# Substitutions in a nanobody against a Pseudomonas DUF4440 protein

The target is a DUF4440 domain-containing protein from Pseudomonas.

Target sequence: MIHITEEIRSHIHDLEGRRYRAMLEGDIDTFITLSHPGLTYTHSTGVVDSLSSYVAKCMDGYYQYLNLDVPIDNIQVLGNVAIVHGRMAGEIVAGGTHKTLNNRTLSIWSSLGGEWKFLAYQPTPIK

Starting nanobody: QVQLQESGGGLVQPGGSLRLSCAASGFIVSDRFMYWVRQAPEKGLEWVSTITPGDGLTYYKDSVKGRFTVSRDNAKNTLYLQMNSLKPEDAAQYYCATADKGKRPLQYRGQGTQVTVSS

Computed backbone of the complex, before any changes:
């Protein structure tokens, strides 16, 4: 049914935006609330954080997001899984080092107990 | 209005245990994200653990996972940190902290309680 799928796509679009806003604002509480407990967060360096290790690094000031441009290119809904293709460009601080990012992104959301949760993230640098 | 008071710190030998308490007033502990953070002399604040509102899911810094346990007693409106197998690197001033919804964490914290681990 196209109407139900479009409602889910709109919801995922909102959730993806809320996730990035939480990261920009240092709103760790919202980030945890949006996240699946099994989250795997991959960085363009190849380092993979769990929800706990990502939160720890954010709380310690290791990750700070200064500005981000995060357009969503496509959202595909397949049952309990939503696949978000987008981009992430901007300025961050990681481990005290200022970095400029320009990535094509894949975000996975999964329905858990009737709620959509952020399950996985993987970027690919755009050269 | 929001007040937090930490207690239970002290001197302990390596491998020992301590339980920290955080008495809260002006809000209900189970309604907010609650944090334990610590600060060693001349170092920045370091996150230790978090417990979520409601269902009380817990998260820990990797270096303390398996040794520390955060919990709360809603009847006493008190947050706890059970610290086992203490190491010299755990010595610090420990703070409990919270924030209003939508604010950065650690908006409110108490005066702290000192944990010293002698070699």
């Amino acid at each position: 049914m196209i109407h139900i799928t479009e409602e889910i796509r709109s919801h995922i679009h909102d959730l993806e935006g809320r996730r990035y806003r939480a990261m920009l604002e240092g709103d760790i509480d919202t980030f945890i609330t949006l996240s699946h407990p099994g989250l795997t967060y991959t960085h363009s360096t190849g380092v993979v954080d769990s929800l706990s290790s990502y939160v720890a690094k954010c709380m310690d000031g290791y990750y700070q997001y200064l500005n981000l441009d995060v357009p969503i290119d496509n959202i595909q809904v397949l049952g309990n899984v939503a696949i978000v293709h987008g981009r992430m460009a901007g300025e961050i601080v990681a481990g005290g080092t200022h970095k400029t990012l320009n990535n094509r992104t894949l975000s996975i959301w999964s329905s858990l107990g009737g709620e959509w949760k952020f399950l996985a993230y993987q970027p690919t640098p755009i050269k | 209005q929001v007040q937090l008071q930490e207690s239970g710190g002290g001197l302990v030998q390596p491998g020992g245990s301590l339980r920290l308490s955080c008495a809260a007033s002006g809000f209900i502990v189970s309604d907010r994200f609650m944090y334990w953070v610590r600060q060693a002399p001349e170092k920045g604040l370091e996150w230790v653990s978090t417990i979520t509102p409601g269902d009380g899911l817990t998260y820990y810094k990797d270096s303390v996972k398996g040794r520390f346990t955060v919990s709360r007693d809603n009847a006493k409106n008190t947050l706890y940190l059970q610290m086992n197998s203490l190491k010299p690197e755990d010595a610090a001033q420990y703070y409990c902290a919270t924030a209003d919804k939508g604010k950065r964490p650690l908006q409110y914290r108490g005066q702290g309680t000192q944990v010293t681990v002698s070699s």

Every structure and every effect on binding described here comes from computation rather than experiment.

## Round 1: threonine 50 to arginine

The binder's Thr50, in CDR2, only grazes target Ile32. What does changing it to arginine do to recognition of the target?

Prediction: Recognition suffers, so the starting design remains the parent sequence. No reliable pose emerges; a long, charged side chain probably fits poorly beside this hydrophobic surface.

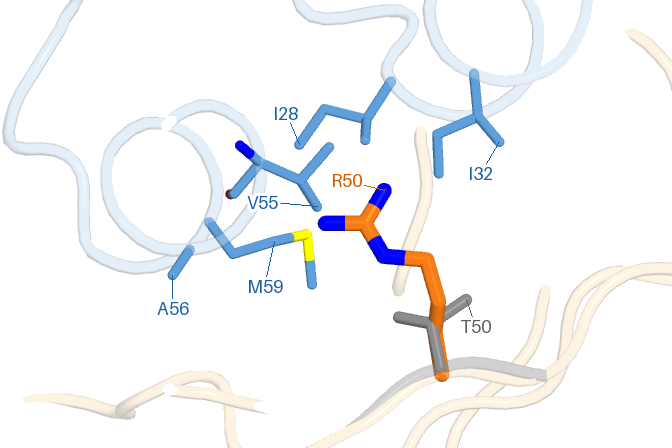
Threonine 50 to arginine, overlaid on the parent's pose, with the old side chain gray, the new one orange, and target Ile28, Ile32, Val55, Ala56 and Met59 blue. In every panel, a dashed line is a polar contact in that particular model; some don't hold up in repeat predictions, and the text doesn't count them.

## Round 2: leucine 106 to valine

Leu106, in CDR3, rests against target Met59. How would you describe the impact of valine here on binding?

Prediction: Negligible, most likely, and the parent sequence stays. The shorter valine makes no lasting contact, suggesting that leucine's contributes little.

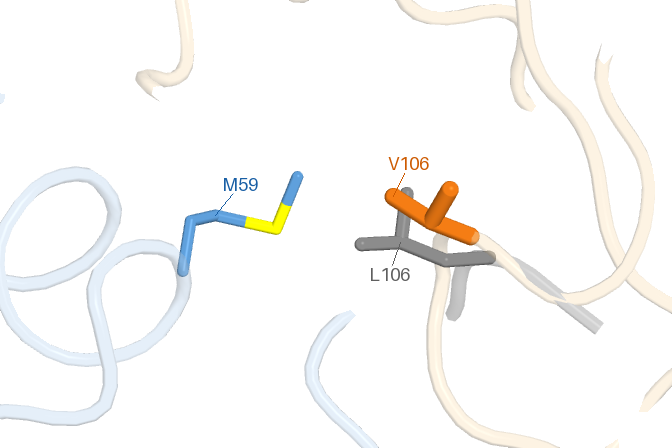
Leucine 106 to valine, with target Met59.

## Round 3: phenylalanine 33 to leucine

Phe33, in CDR1, lies against target Asp29 and Ile32. Is leucine a help, a hindrance, or neither?

Prediction: A hindrance, so Phe33 stays. The variant cannot be placed with confidence. Leucine is also hydrophobic, so the ring's broad, flat shape may be what matters.

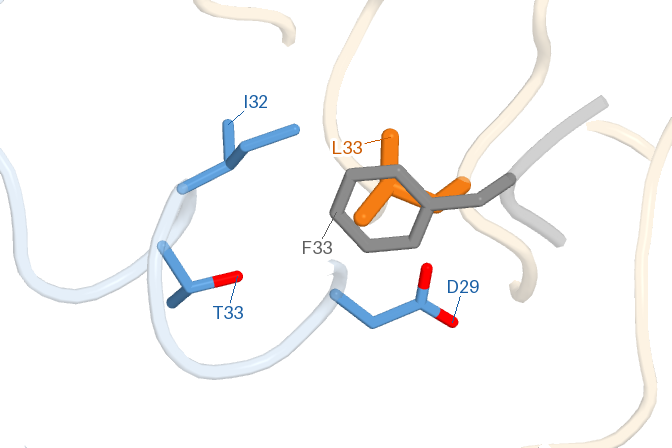
Phenylalanine 33 to leucine, with target Asp29, Ile32 and Thr33.

## Round 4: phenylalanine 33 to asparagine, tyrosine 59 to valine, arginine 104 to lysine, leucine 106 to phenylalanine

Binder Phe33 touches target Asp29 and Ile32, and CDR2's Tyr59 touches target Ile32 and Leu51. In CDR3, Arg104 meets target Gly26 and Leu106 meets target Met59. Could these substitutions cost the binder some grip?

Prediction: Yes, the grip loosens, and none is kept. The pose is uncertain. Losing the rings around target Ile32 is a plausible cause, but no substitution can be singled out.

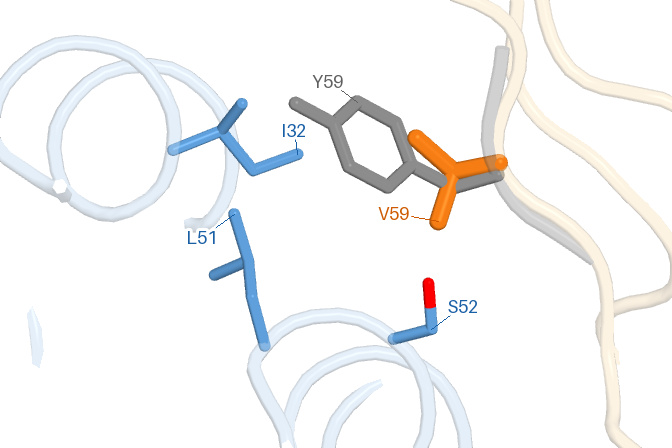
Tyrosine 59 to valine, overlaid on the parent's pose, with target Ile32, Leu51 and Ser52.

## Round 5: tyrosine 59 to phenylalanine

Binder Tyr59 sits against target Ile32 and Leu51, and phenylalanine lacks only its hydroxyl. Which binds more tightly, the variant or the parent sequence?

Prediction: The variant, by far, and it becomes the parent sequence. Phe59 keeps both contacts and adds target Ser52 and Val55, although binder Trp47 loses target Val55 and binder Pro105 loses target Met59. Burying an unpaired hydroxyl is costly, so removing it probably lets the ring settle into this largely nonpolar patch.

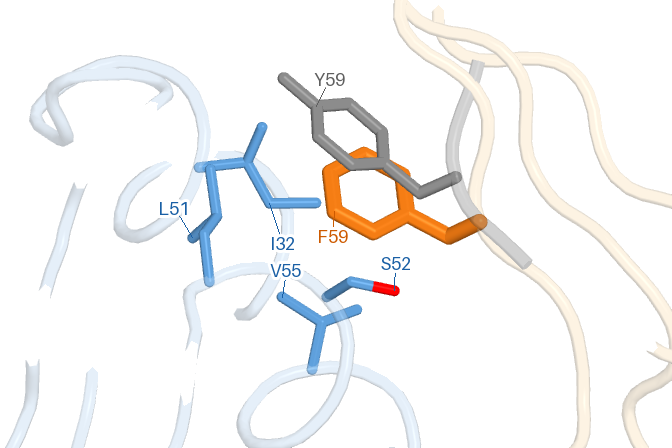
Tyrosine 59 to phenylalanine, with target Ile32, Leu51, Ser52 and Val55.

## Round 6: phenylalanine 59 to histidine

Binder Phe59 now covers target Ile32, Leu51, Ser52 and Val55. With histidine there, does the binder attach better?

Prediction: No, far less well, and Phe59 stays. No dependable pose is found. Histidine's smaller, polar ring presumably matches the patch poorly.

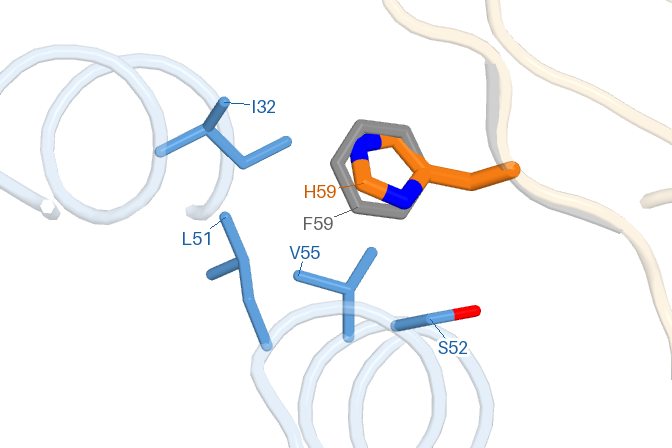
Phenylalanine 59 to histidine, overlaid on the parent's pose, with target Ile32, Leu51, Ser52 and Val55.

## Round 7: phenylalanine 33 to tyrosine, tyrosine 35 to arginine, arginine 104 to serine, proline 105 to asparagine

In CDR1, Phe33 touches target Asp29 and Ile32, while Tyr35 hydrogen-bonds to Asp29 and touches target Met59. In CDR3, Arg104 now hydrogen-bonds to the backbone of target Glu25, and Pro105 grazes target Gly26 and Asp29. How does recognition respond to these substitutions?

Prediction: It suffers greatly, and the parent sequence stands. Tyr33 keeps the packing and hydrogen-bonds to target Thr33 and the Asp29 backbone. Arg35 forms a salt bridge with Asp29 and still touches target Met59, while binder Lys65 gains a hydrogen bond to target Ser52. Ser104 loses contact, and Asn105 only brushes target Asp29 and Met59. Perhaps the new polar bonds fail to repay the cost of shedding water.

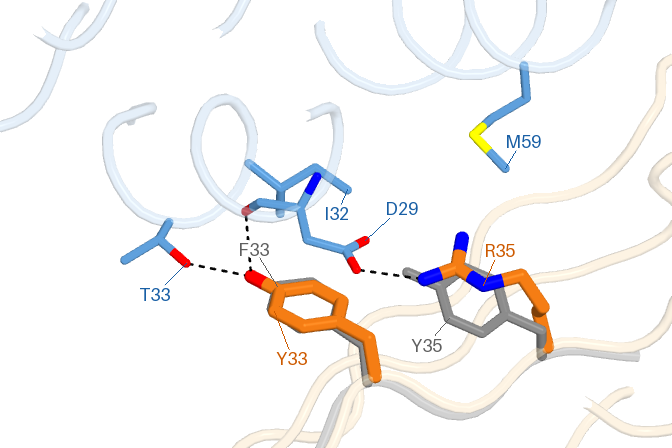
Phenylalanine 33 to tyrosine and tyrosine 35 to arginine, with target Asp29, Ile32, Thr33 and Met59.

## Round 8: phenylalanine 33 to lysine, tyrosine 35 to isoleucine, phenylalanine 59 to tyrosine, arginine 104 to tyrosine

The binder's three outgoing rings together cover target Asp29, Ile32, Leu51, Ser52, Val55 and Met59, while its Arg104 bonds to target Glu25. What impact on binding would you expect?

Prediction: Strongly negative, most likely, so nothing carries forward. Without a trustworthy pose, we can only suspect the disruption of several central contacts at once.

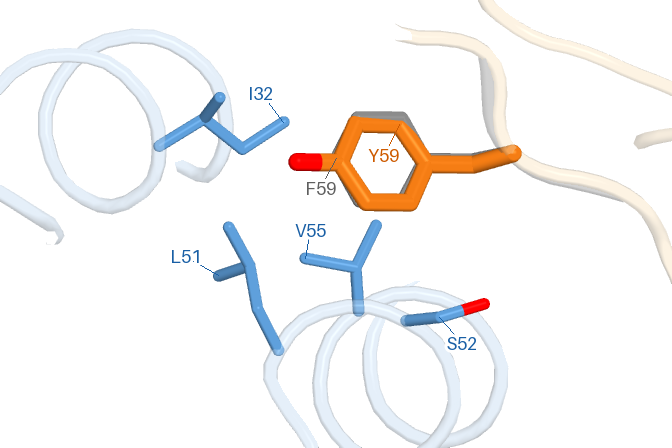
Phenylalanine 59 to tyrosine, overlaid on the parent's pose, with target Ile32, Leu51, Ser52 and Val55.

## Round 9: isoleucine 28 to threonine, phenylalanine 59 to tyrosine, alanine 99 to glycine, arginine 104 to asparagine

The binder's Ile28 (CDR1) and Ala99 (CDR3) make no lasting contact. Its Phe59 covers the patch around target Leu51, and its Arg104 bonds to target Glu25. What is your verdict: help, hindrance, or neither?

Prediction: A hindrance, and the set is dropped. The binder adopts a different pose, with Tyr59 on target Ile32 and Thr33 and Asn104 hydrogen-bonded to the backbone of target Met59. Leaving target Leu51 and Val55 may explain the loss.

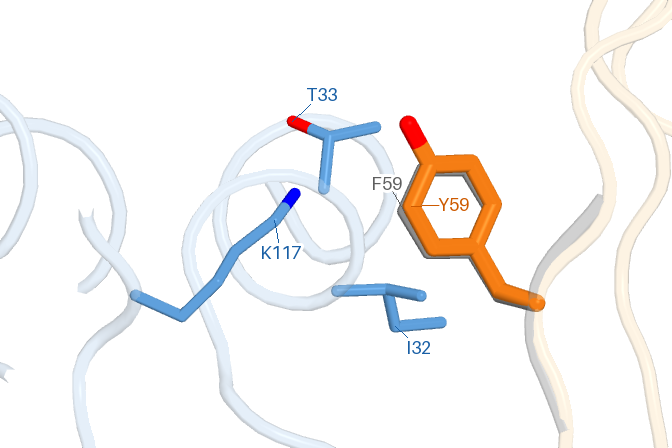
Phenylalanine 59 to tyrosine, with the parent overlaid on the new pose beside target Ile32, Thr33 and Lys117.

## Round 10: proline 53 to alanine, phenylalanine 59 to tyrosine, aspartate 100 to glutamate, leucine 106 to valine

Pro53 in CDR2 and Asp100 and Leu106 in CDR3 currently have no stable contacts, while binder Phe59 covers its usual patch. Could these substitutions loosen the grip?

Prediction: No, the grip tightens, and all four enter the parent sequence. Tyr59 touches only target Ile32 and Leu51, Val106 grazes target Met59, and Ala53 and Glu100 make no lasting contact. The pose shifts, however: framework Trp47 gains target Ser52 and Val55, and framework Asp62 hydrogen-bonds to Ser52. These gains may outweigh tyrosine's return, though no single substitution can take credit.

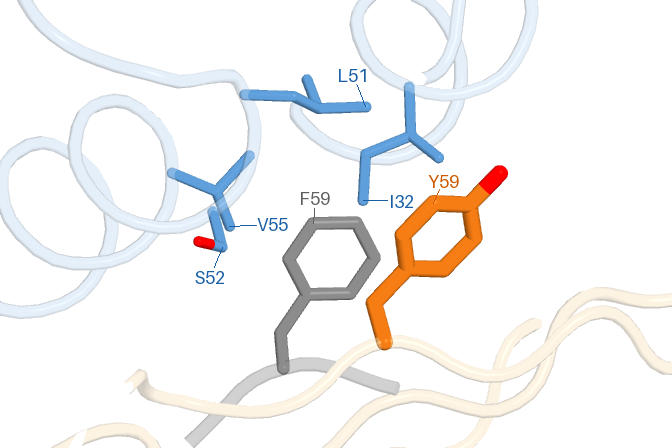
Phenylalanine 59 to tyrosine, with target Ile32, Leu51, Ser52 and Val55.

## Round 11: phenylalanine 33 to lysine

Binder Phe33 still lies against Ile32 and the acidic Asp29 of the target. Which binds more tightly, the lysine variant or the parent sequence?

Prediction: The parent sequence, by a wide margin, so it stays. The variant has no convincing pose. Any attraction to Asp29 apparently cannot replace the ring's packing.

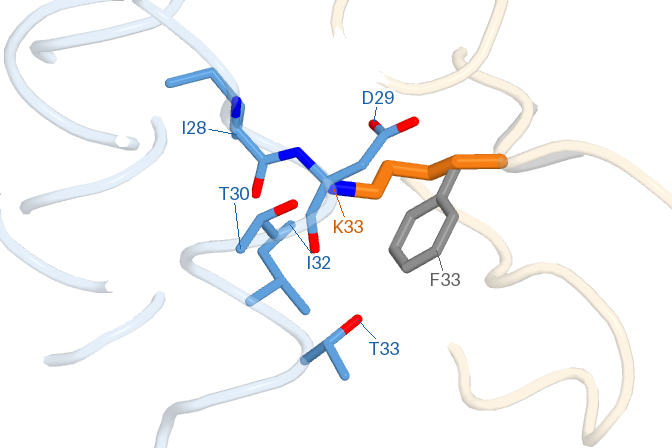
Phenylalanine 33 to lysine, overlaid on the parent's pose, with target Asp29, Ile32 and their neighbours.

## Round 12: tyrosine 59 to methionine

Binder Tyr59 touches target Ile32 and Leu51. Does the binder attach better with methionine here?

Prediction: Yes, it attaches better, and this becomes the parent sequence. Binder Met59 keeps those contacts and adds target Ser52 and Val55, as phenylalanine does. The patch seems to favor a sizeable nonpolar side chain, aromatic or not.

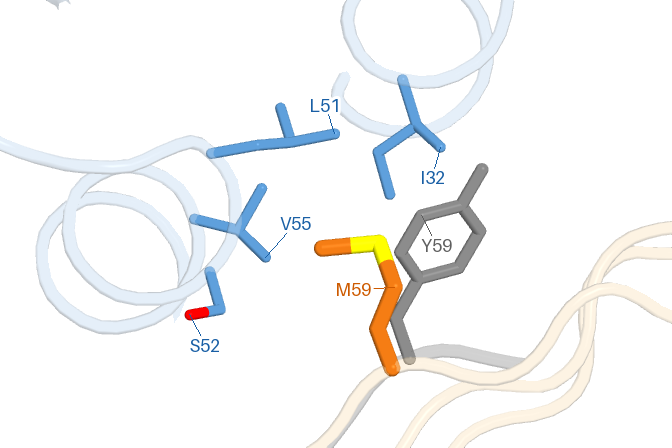
Tyrosine 59 to methionine, with target Ile32, Leu51, Ser52 and Val55.

## Round 13: valine 29 to isoleucine, methionine 59 to tyrosine, glutamate 100 to aspartate, valine 106 to leucine

The binder's Val29 (CDR1) and Glu100 have no stable contacts. Its Met59 covers the patch around target Leu51, and its Val106 grazes the target's own Met59. What happens to recognition?

Prediction: It suffers greatly, and the parent sequence stays. Leu106 rests on target Met59, but Tyr59 reaches only target Ile32 and Leu51, and binder Trp47 and Asp62 both lose target Ser52. Those losses probably dominate.

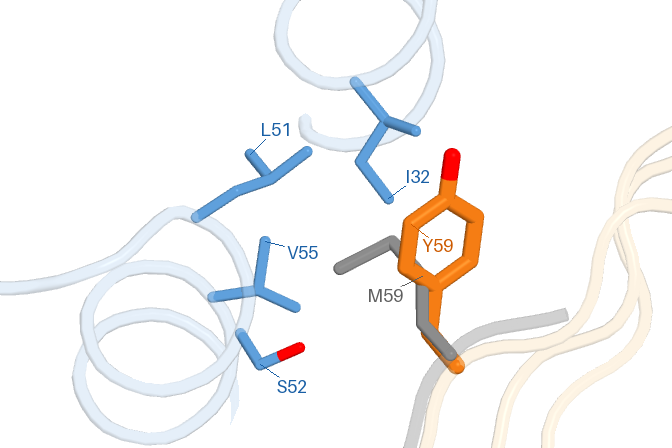
Methionine 59 to tyrosine, with target Ile32, Leu51, Ser52 and Val55.

## Round 14: threonine 50 to glutamine, glycine 102 to histidine, arginine 104 to lysine, proline 105 to tyrosine

Binder Thr50 grazes target Ile32. In CDR3, Gly102 brushes target Asp27, Arg104 meets target Gly26, and Pro105 rests on target Ile28 and Met59. How would you describe the impact of replacing all four?

Prediction: Strongly negative, most likely, and none is kept. No reliable pose emerges. Three side chains grow, so crowding is possible, as is a reshaped CDR3.

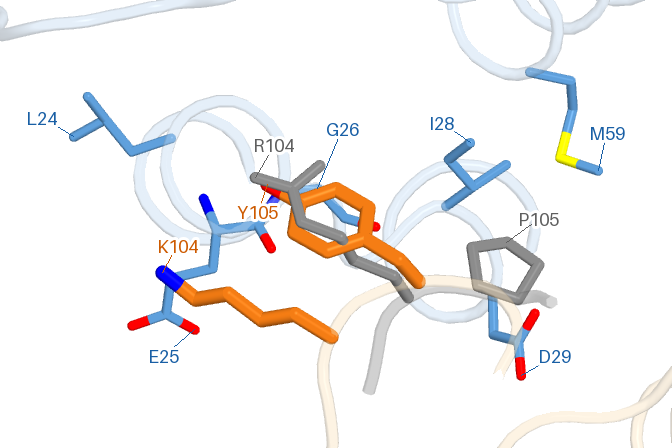
Proline 105 to tyrosine and arginine 104 to lysine, overlaid on the parent's pose, with target residues including Gly26, Ile28 and Met59.

## Round 15: tyrosine 35 to isoleucine

Binder Tyr35 hydrogen-bonds to target Asp29 and leans on target Met59. Is isoleucine a help, a hindrance, or neither?

Prediction: A large hindrance, so Tyr35 stays. Ile35 makes no lasting contact, and the pose shifts. Binder Phe33 gains target Ile28 and Met59, and binder Thr52 gains target Ile32. Meanwhile, binder Trp47 loses target Ser52 and its backbone hydrogen bond to target Asp60, and binder Arg104 leaves target Gly26. Tyrosine's reach and hydroxyl probably anchor the pose.

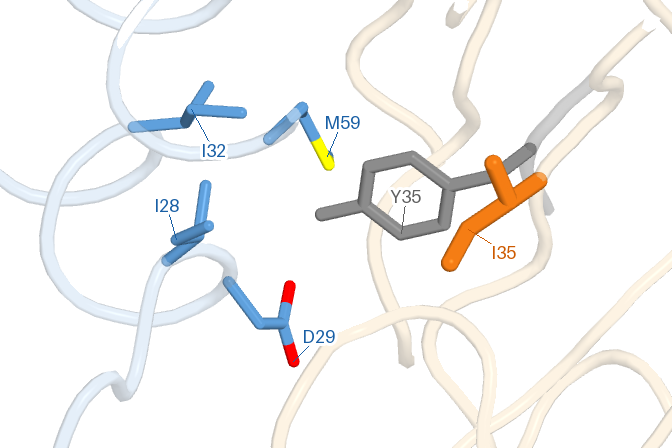
Tyrosine 35 to isoleucine, with target Ile28, Asp29, Ile32 and Met59.

## Round 16: isoleucine 28 to threonine, methionine 59 to tyrosine, alanine 99 to glycine, arginine 104 to asparagine

The binder's Ile28 and Ala99 still lack stable contacts, its Met59 covers the patch around target Leu51, and its Arg104 meets target Gly26. Could these substitutions cost some grip?

Prediction: Yes, the grip loosens sharply, and the parent sequence stays. Tyr59 touches only target Ile32, Asn104 grazes target Met59, and binder Asp62 loses its bond to target Ser52. Poorer coverage of the patch is a likely contributor.

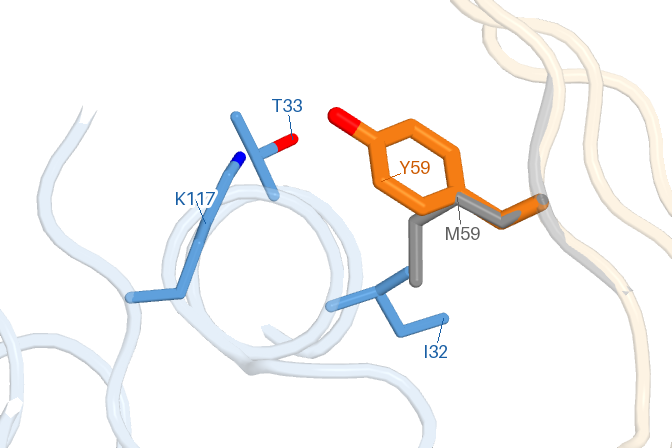
Methionine 59 to tyrosine, with the parent overlaid on the new pose beside target Ile32, Thr33 and Lys117.

## What does this target want from a binder?

The best design comes from round 12 and is predicted to bind far better than the start. It carries proline 53 to alanine, tyrosine 59 to methionine, aspartate 100 to glutamate and leucine 106 to valine.

Final sequence: QVQLQESGGGLVQPGGSLRLSCAASGFIVSDRFMYWVRQAPEKGLEWVSTITAGDGLTMYKDSVKGRFTVSRDNAKNTLYLQMNSLKPEDAAQYYCATAEKGKRPVQYRGQGTQVTVSS

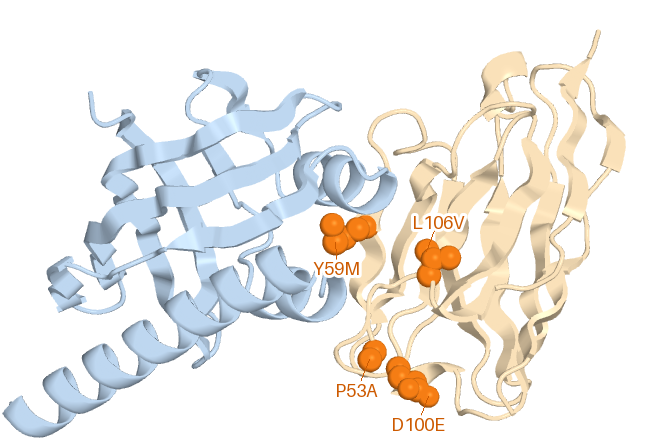
The whole final complex, with the target pale blue, the binder pale orange and side chains that differ from the start as orange spheres.

The predictions favor a sizeable nonpolar side chain, methionine or phenylalanine, at binder position 59, covering Ile32, Leu51, Ser52 and Val55 on the target's helices. They also favor Phe33's flat ring against target Asp29 and Ile32, and Tyr35's ability to bond to Asp29 while touching target Met59.

Around this core, framework Trp47 and Asp62 engage the helix bearing target Ser52, while CDR3's Arg104 and Pro105 meet target Gly26, Ile28 and Met59, although none of these four binder residues is tested alone. Binder position 106 appears to accept leucine or valine.

The predictions argue against histidine or, other things being equal, tyrosine at binder position 59, leucine or lysine at 33, isoleucine at 35, and arginine at 50. Overall, they favor close nonpolar packing with a few well-placed hydrogen bonds over simply adding polar contacts.